Biochemist: A lone tryptophan sits in a loop at this site on bacterial triosephosphate isomerase. What are the starting sequences?

The target, possibly one domain of the enzyme: MARRPLVMGNWKLNGSKAFTKELIEGLKAELANVNGCDVAIAPPVMYLAEAETALVGSKIVLGAQNVDVNVKGAFTGDISTEMLKDFGAKYIIIGHSERRTYHKESDEFIAKKFAALKKQV

The nanobody: QVQLQESGGGLVQAGGSLRLSCAASGSVLSDDMMGWYRQAPGKQREFVAISWGVFNIRAGSVKGRFTISRDNAKNTVYLQMNSLEPEDTAVYYCNVRTDYGEYWGQGTQVTVSA

Modelled complex:
């Protein structure tokens, strides 16, 4: 049995308020006739709120580019799974090669992020 | 580094067509964003179209008249502009966004006469 493909548009380190609006409005219009796959986008965290609002009424699913292992407390600057869920993120990119290379995320650290996601679901 | 060379601009009468090309030198992946912005005199630069993996996305103002396409083997993005109107007159800039940064072409002039 074929499962539905998922196409994920990772914005990487790109974005602005204008870009967020233009890209999402364009995607909604271009994908109106697409029925063969699920589509998700992963904007930078700064644009999640605007993206969530712009995606209302569409079938495009919101994702996030990263998450931190800590859930709450004295972790200034961290972004938790609960925060991302609150902003409508259904997918979270974990273990991206860029983070392994540029931020030295180990397999152990990535496993901690995955465990944090499972506890919040 | 990525360098961009636009071509295909020019003068055309209203209702006419032009095809812009932008060839990128350097490393550009198929899921990198390649596209077009334009800036009319005295106006802000505005989004026209972008090719991004399997997505081809156009601004609402050009949907139905413009088509974006891409040849990944040549690292080249194209903008087919049909049914041109005087308000399409602008400098058209190629834009590429990769893992290593954002790059802009020098621009190519498109002039649509009444």

Structural biologist: Every structure and outcome here comes from a prediction model's assessment of the interface, with nothing measured in a lab. Numbering is sequential along each chain, without an antibody scheme. Initially, the binder's CDR2 lies against target Val7, Leu23, Leu27, Leu31 and Val39, while its Asp32 and Asp99 form salt bridges with Lys12, beside that tryptophan, Trp11.

Biochemist: What happens in the binder's CDR2 with leucine in place of Phe55 and asparagine in place of Ile57?

Structural biologist: This candidate is predicted to destabilize the complex severely. Phe55 rests on target Val7, Leu27, Leu31 and Val39, and Ile57 on Leu23, Gly26 and Leu27. After the swaps, no reliable pose emerges. A polar amide may suit that greasy helix face poorly, though neither swap is isolated.

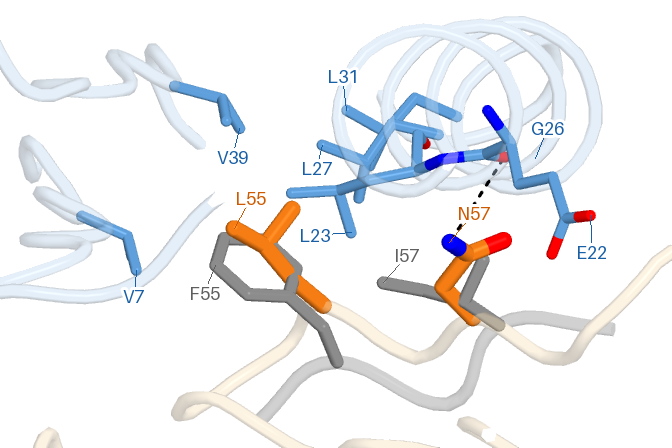
Leucine at 55 and asparagine at 57 near target Leu23, Leu27 and Val39, with old side chains gray, new ones orange and target residues blue. Only one of the repeated predictions is pictured each time, with dashes for its possible hydrogen bonds; a bond that most other predictions lack is treated as absent in the text.

Biochemist: And leucine in place of Phe55 with methionine in place of Val54?

Structural biologist: That outperforms the start in silico and becomes the parent, the design that further swaps build on. The pose shifts. Where Val54 touches target Val7, Met54 reaches Val34, Gly36 and Cys37, and Leu55 now meets Glu30, Val34 and Cys37. Binder Trp52 trades Asn10 and Trp11 for Val7, while framework Phe47 gains Phe19 and Leu23. Methionine's flexible reach may help, but the pair shares the credit.

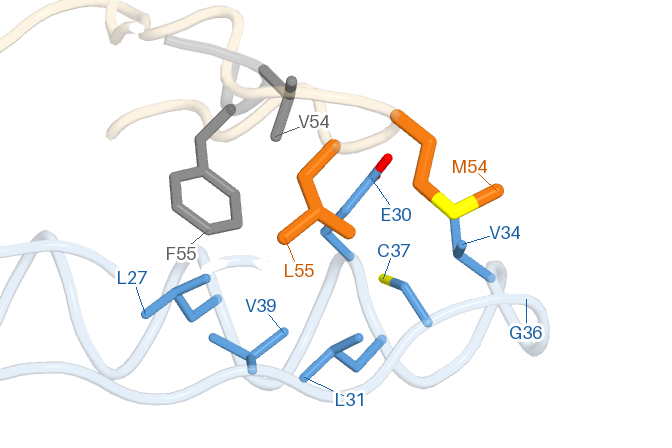
Methionine at 54 and leucine at 55 with target Glu30, Val34, Gly36 and Cys37.

Biochemist: What about tryptophan in place of Met54 and leucine in place of Ile57?

Structural biologist: A much weaker binder is expected. Met54's loop contacts and Ile57's helix contacts give way to an uncertain pose. Both replacements are hydrophobic, so size or shape may be the trouble.

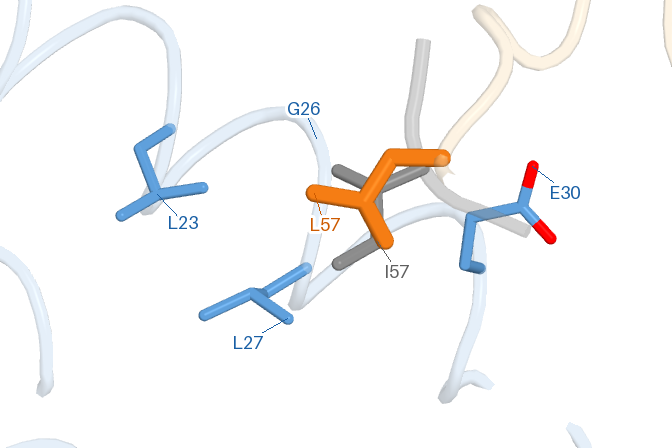
Leucine at 57 with target Leu23, Gly26 and Leu27.

Biochemist: Arginine in place of Ile50 in CDR2, with tyrosine in place of Gly101 in CDR3?

Structural biologist: They are expected to hurt badly. Ile50 only grazes target Leu23, and Gly101 grazes Lys12, yet the candidate has no dependable placement. A charge near leucine, or a ring where there is no side chain, could be disruptive.

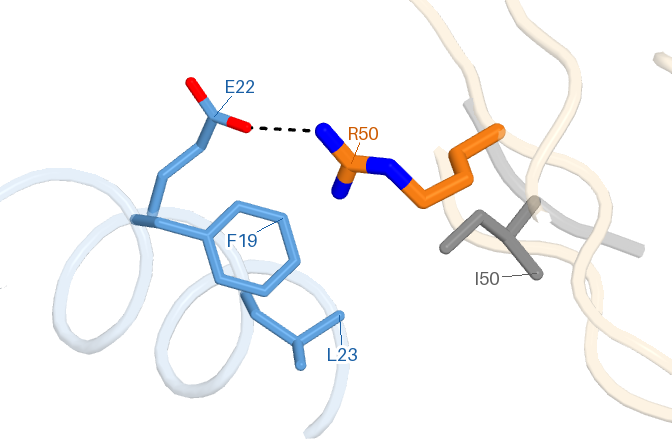
Arginine at 50 with target Phe19, Glu22 and Leu23.

Biochemist: Isoleucine in place of Asn56 and threonine in place of Tyr100?

Structural biologist: The candidate underperforms heavily in silico. Asn56 has a backbone hydrogen bond with target Glu30, and Tyr100 brushes Lys12, Ser97 and Glu98. The model cannot place the variant confidently. Both replacements branch near the backbone, which might strain their loops.

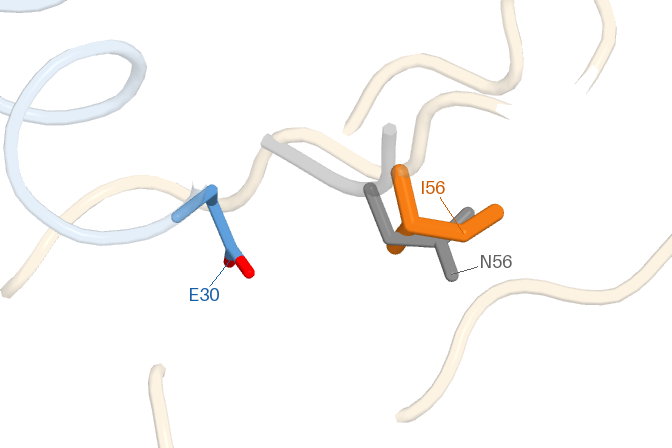
Isoleucine at 56 with target Glu30.

Biochemist: Threonine in place of Met33 in CDR1, with phenylalanine in place of Ile57?

Structural biologist: Strong destabilization is predicted, with no trustworthy pose. Met33 hardly reaches target Gly9, whereas Ile57 lies against the helix at Gly26, where an aromatic ring may be too bulky.

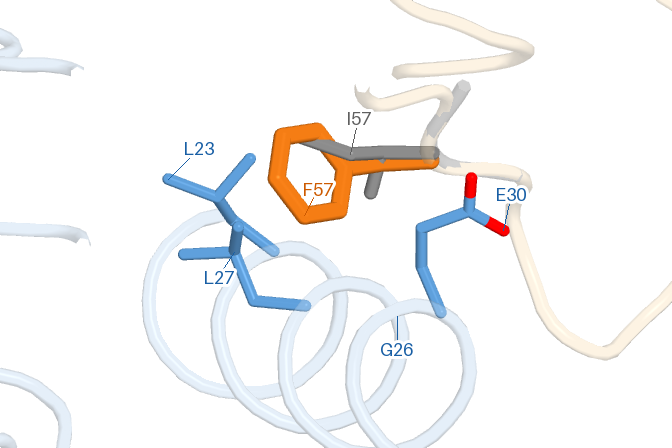
Phenylalanine at 57, laid onto the parent's pose, with target Leu23, Gly26 and Leu27.

Biochemist: Lysine in place of Asn56 and glycine in place of Asp99?

Structural biologist: This is expected to be a weaker binder. Backbone hydrogen bonds from position 56 to target Glu30 and from 99 to Lys12 disappear: Lys56 merely skims Glu30, and Gly99 has no lasting contact. In the shifted pose, binder Asp31 gains a salt bridge with Lys12, but Phe47 leaves Phe19 and Leu23. The new charge pair apparently fails to compensate.

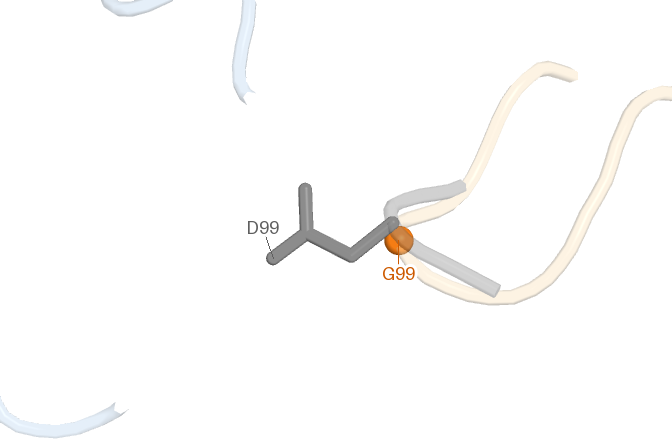
Glycine at 99, with the old binder laid onto the new pose and no target residue close enough to draw.

Biochemist: Valine in place of Ile57, alone?

Structural biologist: It is predicted to stabilize the complex, giving a new parent. One carbon smaller, Val57 keeps target Gly26 and Leu27 but releases Leu23. Binder Ile50 gains Phe19, and Leu55 gains Leu27 and Val39, although Trp52 loses Met8 and Val39, and Asp99 its bond to Lys12. The smaller side chain probably lets its neighbours settle against the target.

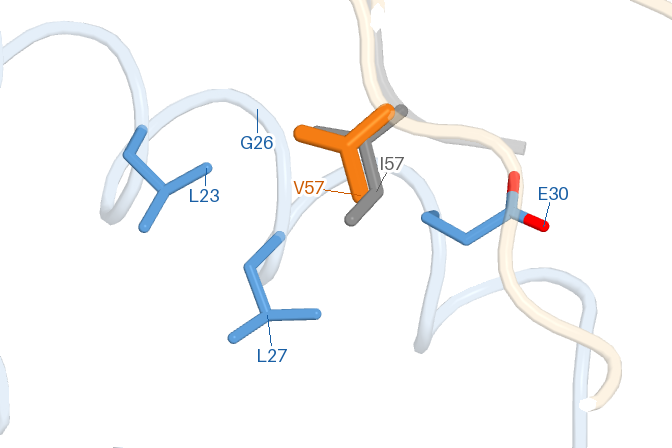
Valine at 57 with target Leu23, Gly26 and Leu27.

Biochemist: Alanine in place of Gly101?

Structural biologist: That single methyl group is expected to hurt greatly. Both residues just brush target Lys12 and Glu98, so contacts offer no explanation. CDR3 may need a backbone shape that glycine adopts most easily.

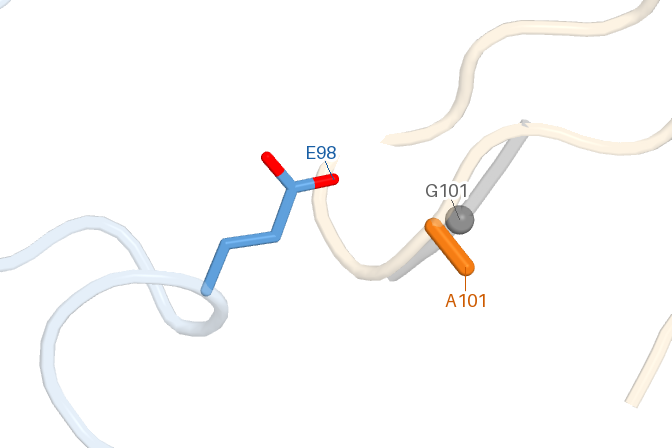
Alanine at 101 with target Glu98.

Biochemist: Isoleucine in place of both Val28 and Met54?

Structural biologist: In silico, this underperforms the parent by a wide margin. Position 28, in CDR1, has no persistent target contact either way. Ile54 keeps Val34 and Cys37 but misses Gly36, suggesting that an unbranched chain fits better, though the CDR1 swap could act indirectly.

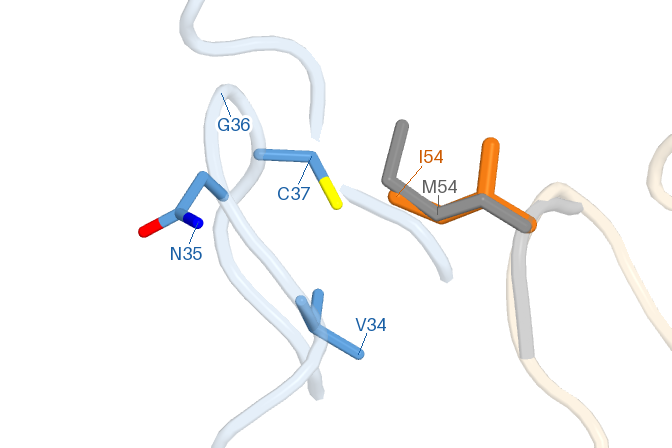
Isoleucine at 54 with target Val34, Gly36 and Cys37.

Biochemist: Histidine in place of Tyr100 and isoleucine in place of Gly101?

Structural biologist: Much weaker binding is predicted. His100 keeps tyrosine's packing against target Ser97 and adds a hydrogen bond, but binder Asp99 loses its backbone bond to that serine. Ile101 only skims Glu98. Given the alanine result, losing glycine is a plausible cause.

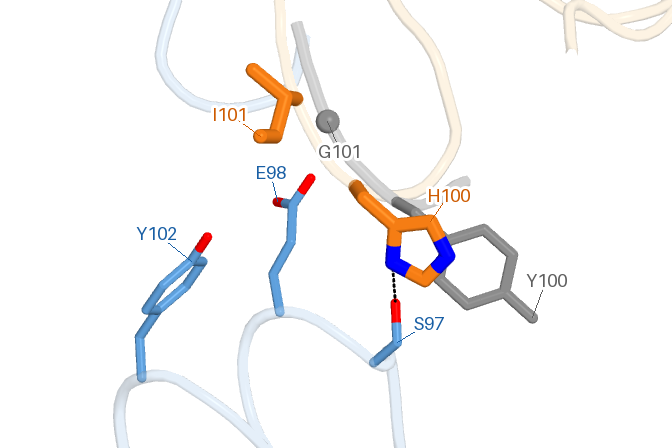
Histidine at 100 and isoleucine at 101 with target Ser97, Glu98 and Tyr102.

Biochemist: Phenylalanine in place of Leu55 and leucine in place of Asp99?

Structural biologist: Together they are predicted to destabilize the complex sharply, leaving the pose unresolved. In the parent, Leu55 contacts target Leu27 and Val39, and Asp99 bonds with Ser97. Phenylalanine is accommodated in the starting design, so either its changed surroundings or the lost aspartate may matter.

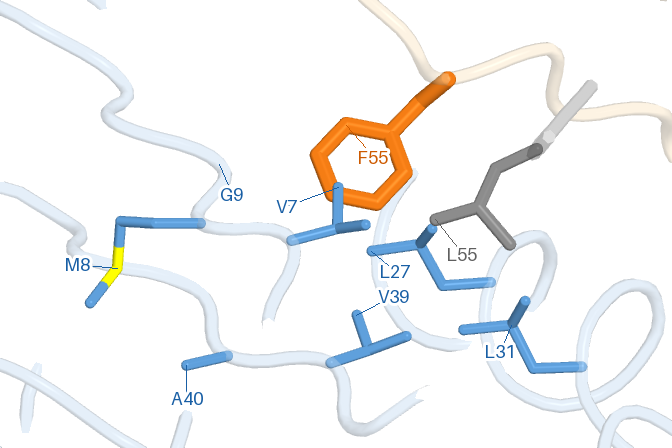
Phenylalanine at 55 with target Val7, Leu27, Leu31 and Val39.

Biochemist: Glutamine in place of Leu55 and phenylalanine in place of Arg97?

Structural biologist: Expect these to hurt severely; no convincing pose remains. Glutamine brings an amide to a position facing target Leu27 and Val39, while phenylalanine replaces a flexible, charged chain lying along Lys12 and Asn14. Either could be a mismatch.

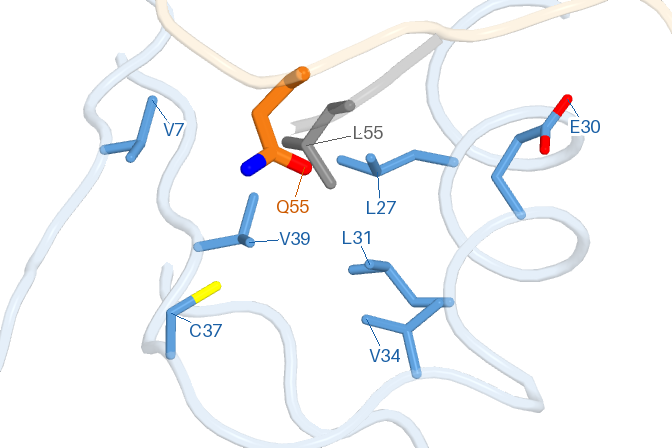
Glutamine at 55 with target Val7, Leu27 and Val39.

Biochemist: Asparagine in place of Leu55 and glutamate in place of Gly101?

Structural biologist: This falls far below the parent in silico, without a credible pose. Burying an amide against target Leu27 and Val39 is probably costly, but the candidate also loses the glycine and puts an acid near target Glu98.

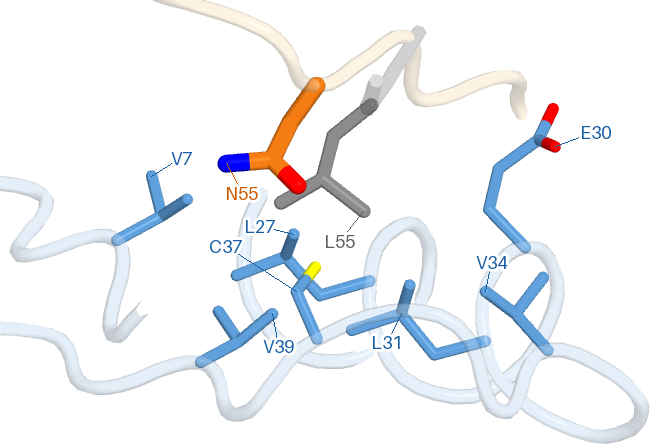
Asparagine at 55 with target Val7, Leu27 and Val39.

Biochemist: Asparagine in place of both Asp99 and Glu102?

Structural biologist: A far weaker binder is expected. Asn102 preserves the hydrogen bond to target Asn14, but Asn99 loses the backbone bond to Ser97 and only brushes Lys12, His96 and Glu98. Binder Leu55 also leaves Leu27. Removing two negative charges near Lys12 may weaken the attraction.

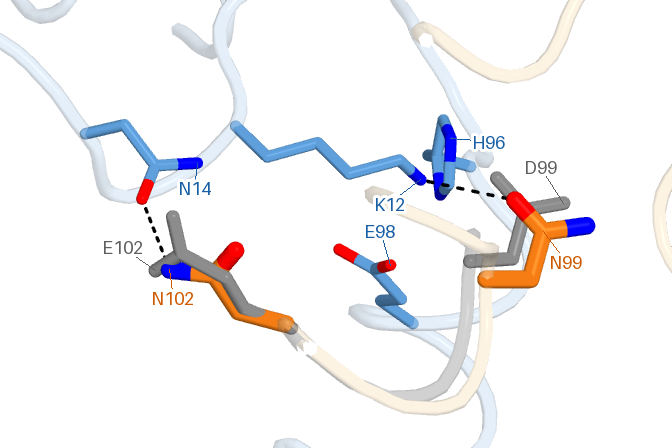
Asparagines at 99 and 102, with the old binder laid onto the new pose, near target Lys12, Asn14, His96 and Glu98.

Biochemist: Lysine in place of Arg97 and methionine in place of Tyr100?

Structural biologist: The pair is expected to help, and is carried forward. Arg97 lies on target Lys12 and Asn14, whereas Lys97 lies on Trp11 and Lys12. Met100 only grazes Ser97 and Glu98, giving up tyrosine's packing on Ser97. Lysine's slim chain may fit well against the tryptophan, but the two effects cannot be separated.

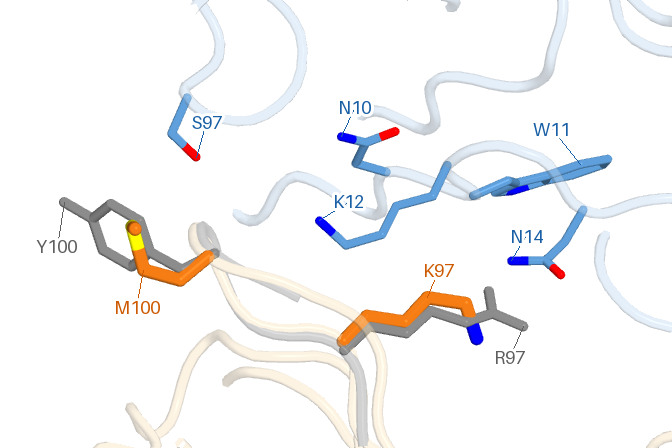
Lysine at 97 and methionine at 100 with target Trp11, Lys12, Asn14 and Ser97.

Biochemist: Which design comes out best overall?

Structural biologist: That one, with Met54, Leu55, Val57, Lys97 and Met100. It far outperforms the start in silico, and its interface is predicted with confidence.

Its sequence: QVQLQESGGGLVQAGGSLRLSCAASGSVLSDDMMGWYRQAPGKQREFVAISWGMLNVRAGSVKGRFTISRDNAKNTVYLQMNSLEPEDTAVYYCNVKTDMGEYWGQGTQVTVSA

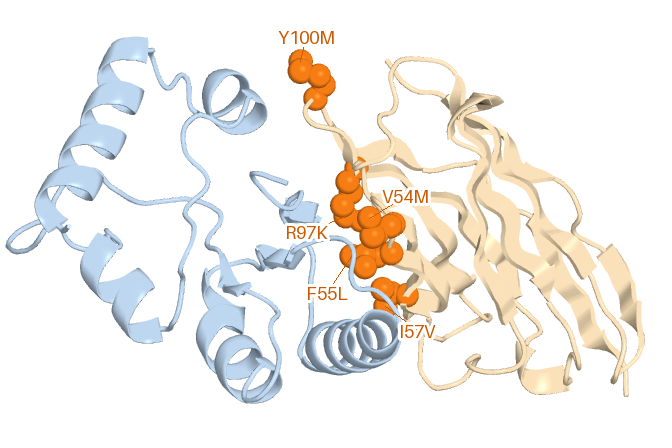
The final complex, with the target pale blue, the binder pale orange and side chains that differ from the start as orange spheres.

Biochemist: So what does this target want from a binder?

Structural biologist: The predictions favor a well-fitted hydrophobic CDR2: aromatic Trp52 on target Val7, Gly9 and Leu27, flexible Met54 at Val34, Gly36 and Cys37, Leu55 against Val7, Leu27 and Val39, and small Val57 over Gly26. Binder Phe47 and Ile50 cover Phe19, and Asn56 makes a backbone hydrogen bond with Glu30.

In CDR3, they favor Lys97 against target Trp11, Thr98 bonding with Lys12, acidic Asp99 and Glu102 bonding with Ser97 and Asn14, and glycine at 101. The predictions disfavor amides at 55 or 57, bulk at 54 or 57, loss of Asp99, and side chains at 101. Of these preferences, only valine at 57 and glycine at 101 rest on single swaps.